# Designing a nanobody against a bacterial metal-dependent hydrolase

The target is a bacterial metal-dependent hydrolase, or one domain of it: MIDTNVSLFRWPFRRLIGDDPAELVARLRKKGVKQAWAASFEGLFCRDVAGVNARLAAACREHGRNFLVPFGCVNPKLPGWQEDLRRCHEIHHMPGIRLHPNYHGYTLADPAFAELVRMAAGRGMLVQIALSMEDPRTQFPLMQVPPVDPTPLADLLPQFPKLRLVLLNAGYWGGAVTPHIRNIREAGNAWFDIAMNERVGGLARLIDETSSARVVFGSHYPFFYFESALLKVRGAGIPHDQELAITEGNARALLNDHA

The starting nanobody, numbered sequentially like the target: QVQLVETGGGLVQAGGSLRLSCAASGRTISNYAVAWFRQAPGTEREFVALIFWRGIAAYADSVKGRFVISRDNDKNMAYLQMNSLKSEDTAIYYCGAVEDVNLDYLYSVEGYDYWGQGTQVTVSS

Folding the sequences together gives this model.
């Protein structure tokens, strides 16, 4: 099983169970995870992006030993972000980046985002976009970070036919989920994780709107219990070959395109 | 070099409100995280609230829902609106600032490079 959506280090607004990298690795291995795609919570809040990526890469080597795959931070609103992208690729050998537009103060219509996507695509890197981090219904009221609006992606993706884009935490993005997902899937090479998809029958609907080949497993651990994501797949009543594709095969195929 | 000066402290009855101000000079703090800490007699300085440069805020559990941190980068200021004050809120309040945030030290004095001299808040029953 490959988990495409985990985060390392401290969430600043509350202590998360399993936020220690060694504990995270031990818990995921016990549940049958063989690989986890990890980003750093520090990337949402820290201006020293080079330091963030260095600590992420070091933690993946130290605690994961070929288990944690680092997805680096790039904030295109900060000066020097092009160098941060280069270091992710050329220094840290990361297969991709994970973006947090709502925490970094930009929309997917921003020219800076398009330029970042162009450069990442030119490097053959995967691009993940976390559409949200917390459930708005349980988010602390004085920290209001609205979900990312994915609507601009339908116009953007045709410009980058070789880009591999993964939307994380799609269950809480603004507007009707179904029209955005289908339009984005039809516009280009987009994949969707299952994290924060909490509606009854939500996984089966996601498969119907996209295909089993465009869905990947993602737990959003340590924000959510890993077991909650596993139960979505095993409780969905989907064919076993689709379960294997969603839990491992699709993510493995994404990484085997030389990033 | 950044200098910080707190104002707005004073005596208030329980249930009342105060607004503290943190004025920065020397450099703009628009790229800085700003925090309020407090220290009651015989205790260590404890975290109250912080605000990141993008305006995202965090609060100690003891003040959530009663205190609101804010900033005005044009005026080089940060503020702490304290509502529904309790006698337990009596302390010296300090403004701290840091440009390069370390999330491991966010709730401790070691996380901040610049400090003001403090302003006294006294809440009477």

All structures and binding changes here are computational predictions, not experimental observations.

## The binder's loops along the target surface

What happens with N31G + W53D, when the binder's Asn31 in CDR1 and Trp53 in CDR2 both rest against the target's Arg47? The pair is predicted to be harmful, and the starting design stays. Gly31 and Asp53 only graze Arg47. An aspartate might seem a natural partner for arginine, but no salt bridge appears. Lost packing is the likely cost, though neither change can be blamed alone.

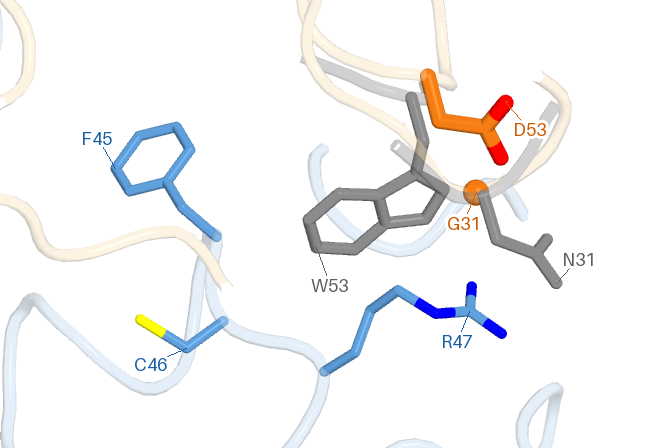
N31G + W53D near the target's Phe45, Cys46 and Arg47, with old side chains in gray, new ones in orange and target residues in blue. Here and below, any dashes link polar atoms that lie close in one sampled model; the discussion ignores those that don't recur across predictions.

How does Y59H + L103F fare? The binder's Tyr59 in CDR2 lies against the target's Leu142, and its Leu103 in CDR3 against the target's Glu42, Phe45 and Cys46. The result is a predicted loss. No reliable binding arrangement emerges, so contacts cannot show whether the more polar histidine, the bulkier phenylalanine or both are responsible.

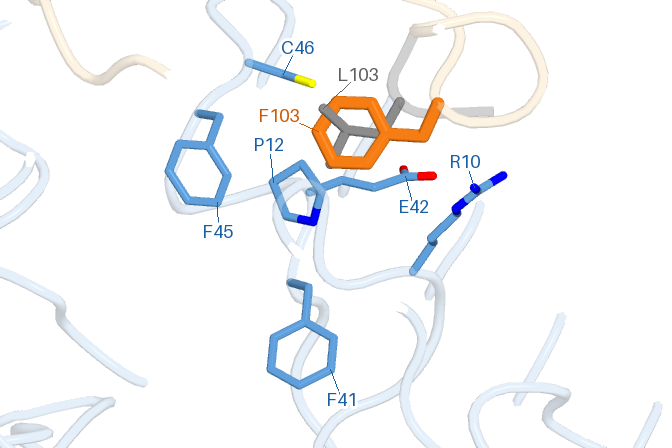
L103F among the target's Arg10, Pro12, Phe41, Glu42, Phe45 and Cys46.

What does W53N do by itself to the tryptophan site beside the target's Arg47? This candidate is predicted to be very harmful, and its placement on the target is uncertain. Both small polar replacements tried here have accompanied losses, which suggests that the broad indole ring supplies packing they cannot.

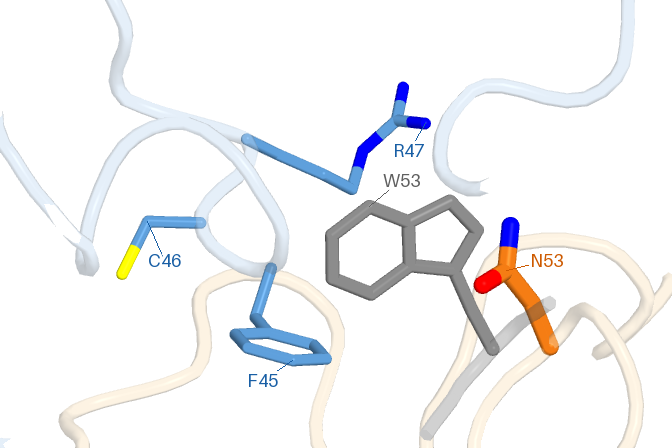
W53N beside the target's Phe45, Cys46 and Arg47.

The binder's Ala57 in CDR2 only brushes the target's Phe13, Leu142 and Met143, so what comes of A57I? It brings a predicted gain and becomes the best design so far. The backbone of Ile57 forms a hydrogen bond to the target's Gln144, while the binder's framework Lys64 loses contact with the target's Phe140. Since the new bond uses the backbone, the branched side chain may act indirectly, by favoring an extended local conformation.

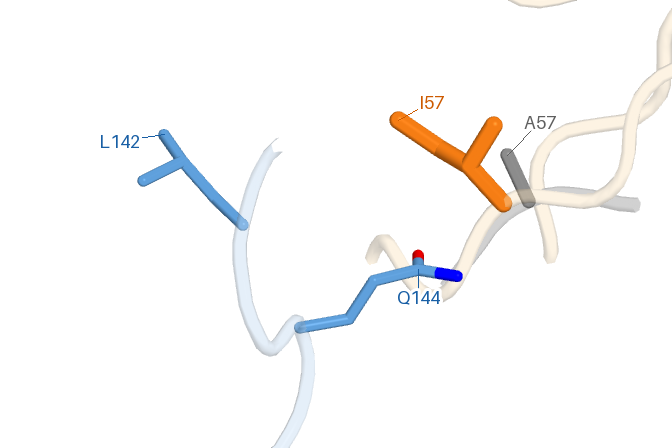
A57I beside the target's Leu142 and Gln144.

## Around the target's Phe45

With Ile57 carried forward, the binder's Leu103 contacts the target's Arg10, Pro12, Glu42 and Phe45. What is the effect of L103W? A large loss is predicted, and the candidate has no dependable docked position. Leucine already has close neighbors, so a rigid double ring probably demands more room than the site offers.

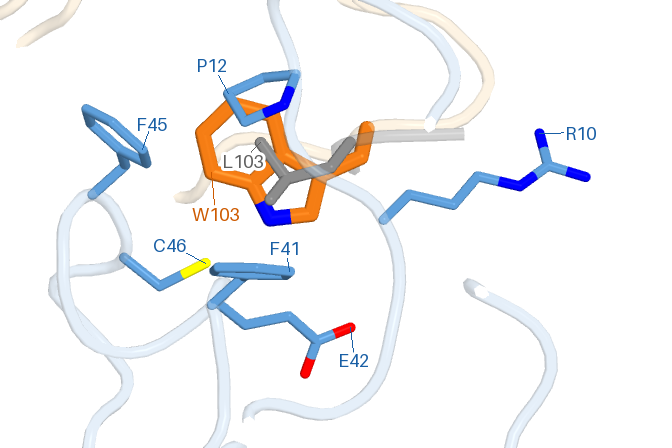
L103W among the target's Arg10, Pro12, Phe41, Glu42, Phe45 and Cys46.

How does R54Q compare, given that the binder's Arg54 in CDR2 leans on the target's His104? It is predicted to be helpful and joins Ile57 in the best design so far. Gln54 hydrogen-bonds to the backbone of the target's Leu44 and Tyr103, and the binder's Lys64 regains the target's Phe140. A shorter, neutral side chain whose amide can both donate and accept hydrogen bonds seems well matched to these backbone groups.

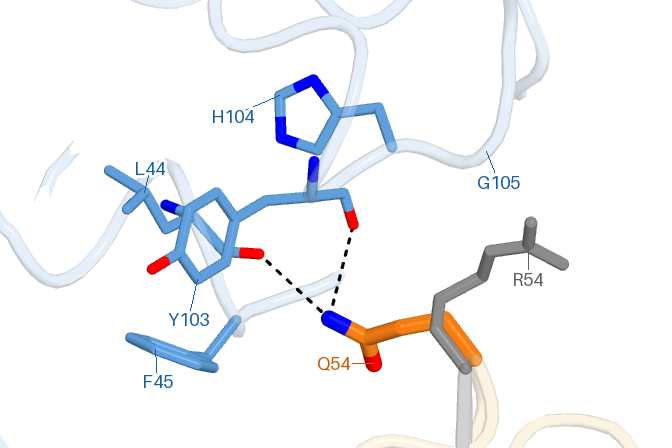
R54Q near the target's Leu44, Phe45, Tyr103, His104 and Gly105.

In this design the binder's Leu103 sits against the target's Arg10, Glu42 and Phe45. What follows from L103F alone? The change is predicted to be strongly harmful, with no trustworthy model of the complex. Phenylalanine is hydrophobic like leucine, but longer and flat, so shape probably matters here as well as oiliness. This change could also account for the earlier loss with Y59H + L103F.

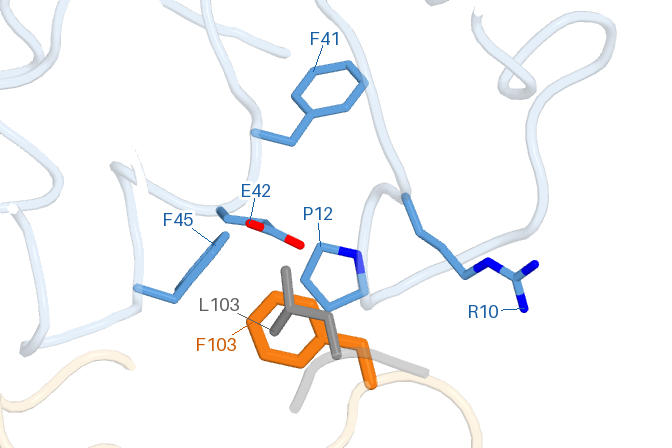
L103F beside the target's Arg10, Pro12, Phe41, Glu42 and Phe45.

And what about L103W + D104S, which alters that same leucine along with the binder's Asp104, a salt-bridge partner of the target's Arg10? The predicted loss is large, and again the binder finds no convincing position. Serine cannot keep the salt bridge, but L103W was already damaging alone, so this candidate says little about the value of the charge.

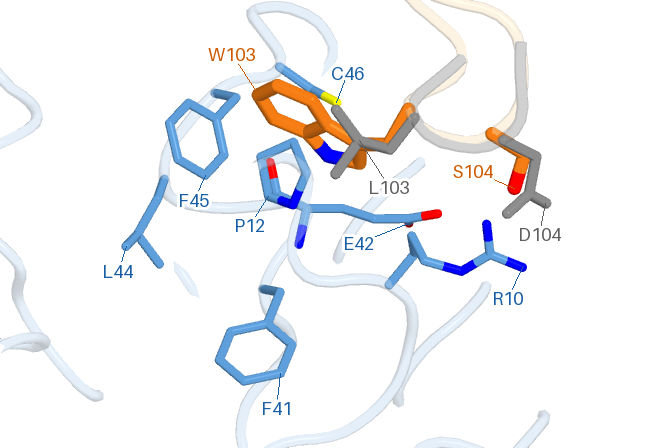
L103W + D104S laid onto the earlier design's pose, near the target's Arg10, Pro12, Phe41, Glu42, Leu44, Phe45 and Cys46.

## CDR1 and the CDR2 side of the interface

The binder's Tyr32 in CDR1 has no consistent contact with the target. How does Y32F turn out? It is predicted to be harmless but brings no clear gain, so the best design so far keeps tyrosine. Phe32 has no lasting contact either, and the missing hydroxyl apparently matters little to the interface.

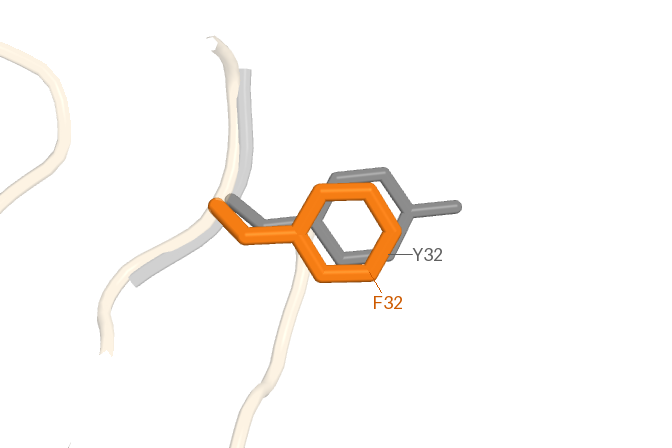
Y32F, with no target residue close enough to be drawn.

What does the reversal I57A do, now that the binder's Ile57 only lightly touches the target's Phe13, Leu142 and Met143? Going back is predicted to be harmful, and isoleucine stays. Ala57 still skims Phe13 and Met143 but no longer reaches Leu142. Such faint contacts explain little, yet the comparison favors isoleucine in both directions.

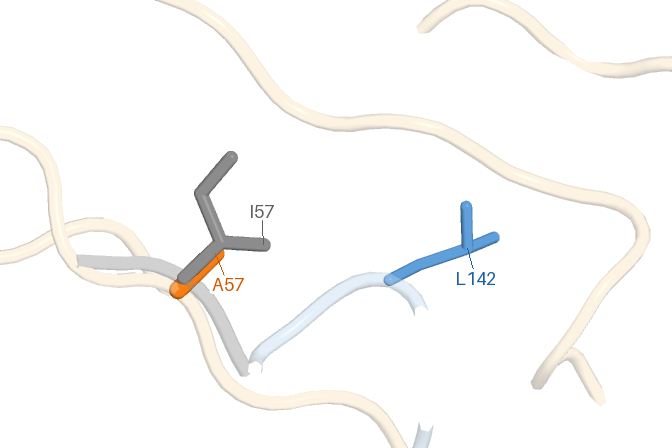
I57A beside the target's Leu142.

## Polar contacts and their neighbors in CDR2 and CDR3

The binder's Gln54 hydrogen-bonds to the backbone of the target's Leu44 and Tyr103, and its Tyr107 in CDR3 to the backbone of the target's Pro12. What results from Q54Y + Y107L? The pair gives a large predicted loss and leaves the binding geometry unresolved. Leucine has no hydroxyl, and tyrosine is unlikely to reproduce the amide's bonds, but this candidate cannot separate those costs.

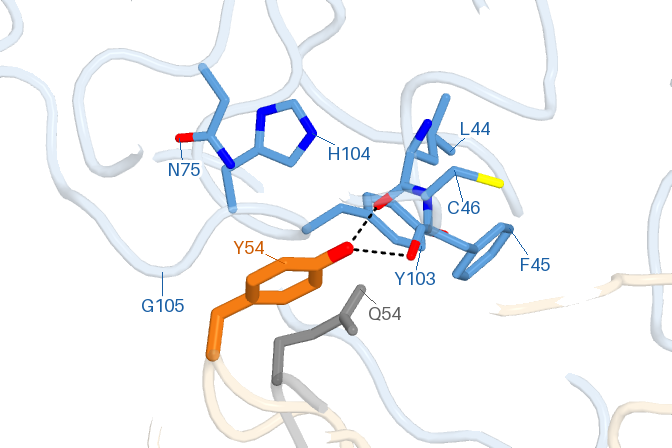
Q54Y near the target's Leu44, Phe45, Cys46, Asn75, Tyr103, His104 and Gly105.

What happens with Y59L + D104Y, when the binder's Tyr59 rests on the target's Leu142 and its Asp104 forms the salt bridge with the target's Arg10? Together they are predicted to be helpful, and both enter the best design so far. Leu59 packs against the target's Phe140, and Tyr104 against its Phe9 and Arg10. The binder's Ile57 also settles onto the target's Leu142 and Met143. Added nonpolar contact plausibly outweighs the lost salt bridge, and an aromatic ring can lie favorably along an arginine. Neither change is tested alone, so the credit belongs to the pair.

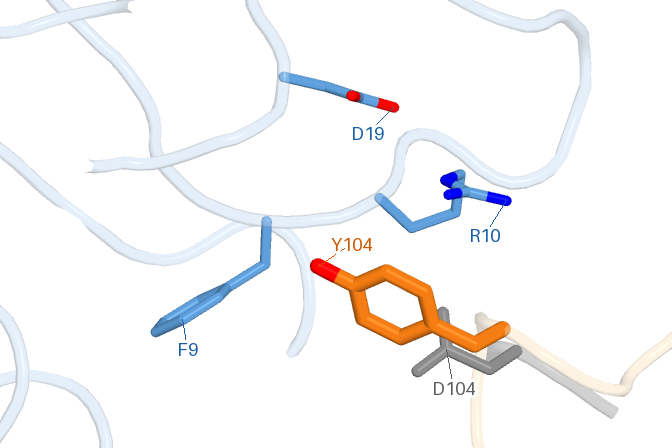
D104Y near the target's Phe9, Arg10 and Asp19.

The binder's Val101 in CDR3 contacts the target's Cys46, so how does V101Y fare? It is predicted to be very harmful. Tyr101 does hydrogen-bond to the backbone of the target's Phe45 and pack against Phe45 and Cys46. Elsewhere, the binder's Leu103 trades the target's Arg10 for Cys46, its Leu106 leaves the target's Pro12, and its Lys64 picks up the target's Met143. The large ring may push CDR3 out of place, costing more than its own contacts are worth.

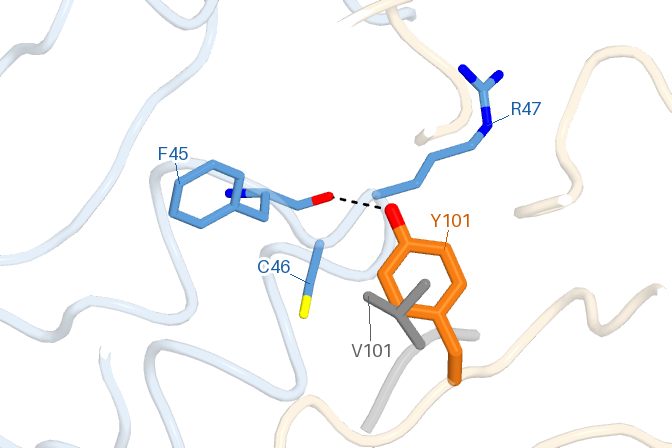
V101Y beside the target's Phe45, Cys46 and Arg47.

What does Q54Y do alone, replacing the glutamine that bonds to the backbone of the target's Leu44 and Tyr103? The prediction is a large loss, with no well-defined complex. This change therefore needs no help from Y107L to do damage. Flexible arginine is accommodated here and glutamine does better, so the rigid ring probably fits poorly while also giving up the amide's bonds.

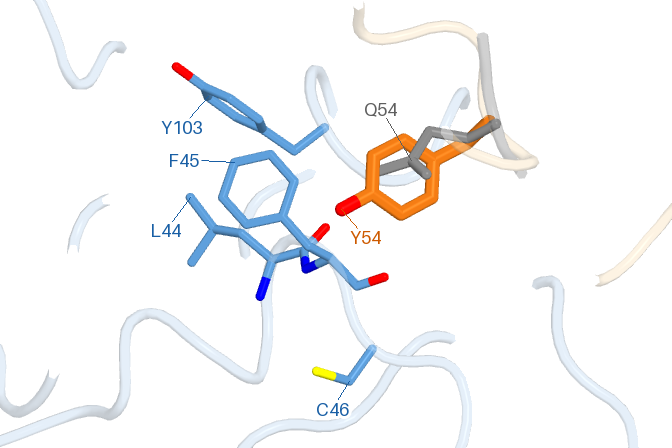
Q54Y laid onto the earlier design's pose, near the target's Leu44, Phe45, Cys46 and Tyr103.

The binder's Tyr107 both packs against the target's Pro12 and hydrogen-bonds to its backbone. What is the outcome of Y107T? A large predicted loss follows. Thr107 contacts the target's Phe13 instead, as do the binder's Phe47, Leu50 and Leu106. Meanwhile the binder's Phe52 and Ile56 lose Phe13, and its Ile57 loses the target's Leu142. Threonine keeps a hydroxyl but is probably too short to reach Pro12, and the interface appears to shift without that anchor.

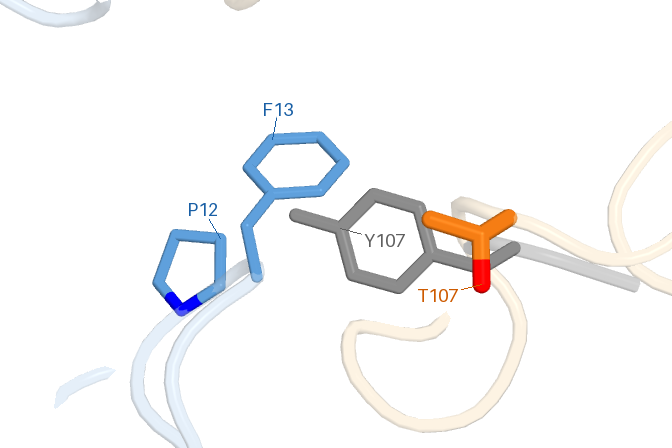
Y107T beside the target's Pro12 and Phe13.

## What the target asks of a binder

The best design overall carries R54Q + A57I + Y59L + D104Y. It has a confidently modelled interface and a large predicted gain over the start.

Its sequence is: QVQLVETGGGLVQAGGSLRLSCAASGRTISNYAVAWFRQAPGTEREFVALIFWQGIIALADSVKGRFVISRDNDKNMAYLQMNSLKSEDTAIYYCGAVEDVNLYYLYSVEGYDYWGQGTQVTVSS

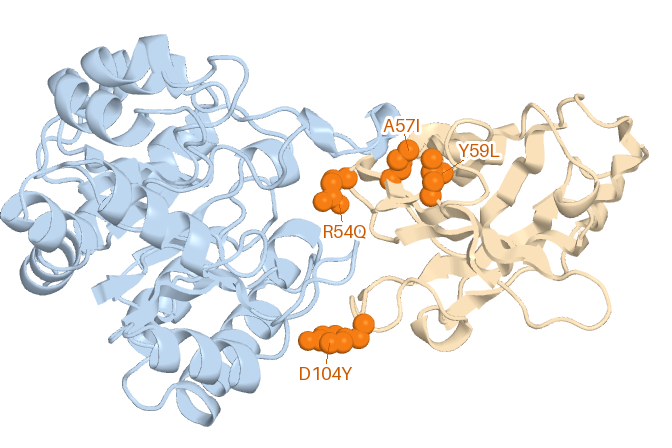
The whole final complex, with the target in pale blue, the binder in pale orange and side chains that differ from the start as orange spheres.

The predictions favor a largely hydrophobic binding face with well-placed hydrogen bonds to the target's backbone. In CDR2, they favor tryptophan at 53, which in the final model covers the target's Arg47 and Leu78 and bonds to the backbone of its Phe45. Position 54 suits glutamine, reaching the backbone of the target's Leu44 and Tyr103. Isoleucine at 57 and leucine at 59 meet the target's oily Phe140, Leu142 and Met143. The binder's Phe52, Ile56 and Ala58, never varied, cover the target's Phe13, while Asn31 in CDR1 bonds to the target's Arg47.

In CDR3, the predictions favor compact aliphatic side chains at 101 and 103, against the target's Cys46 and Phe45 respectively. They favor tyrosine at 107 for the target's Pro12, and tyrosine at 104 for its Phe9 and Arg10, the latter supported only together with the binder's Leu59.

They disfavor aromatic rings at binder positions 54, 101 and 103, and small replacements for Trp53, Ile57 or Tyr107. New contacts at one position are no assurance of a predicted gain when neighboring residues lose theirs.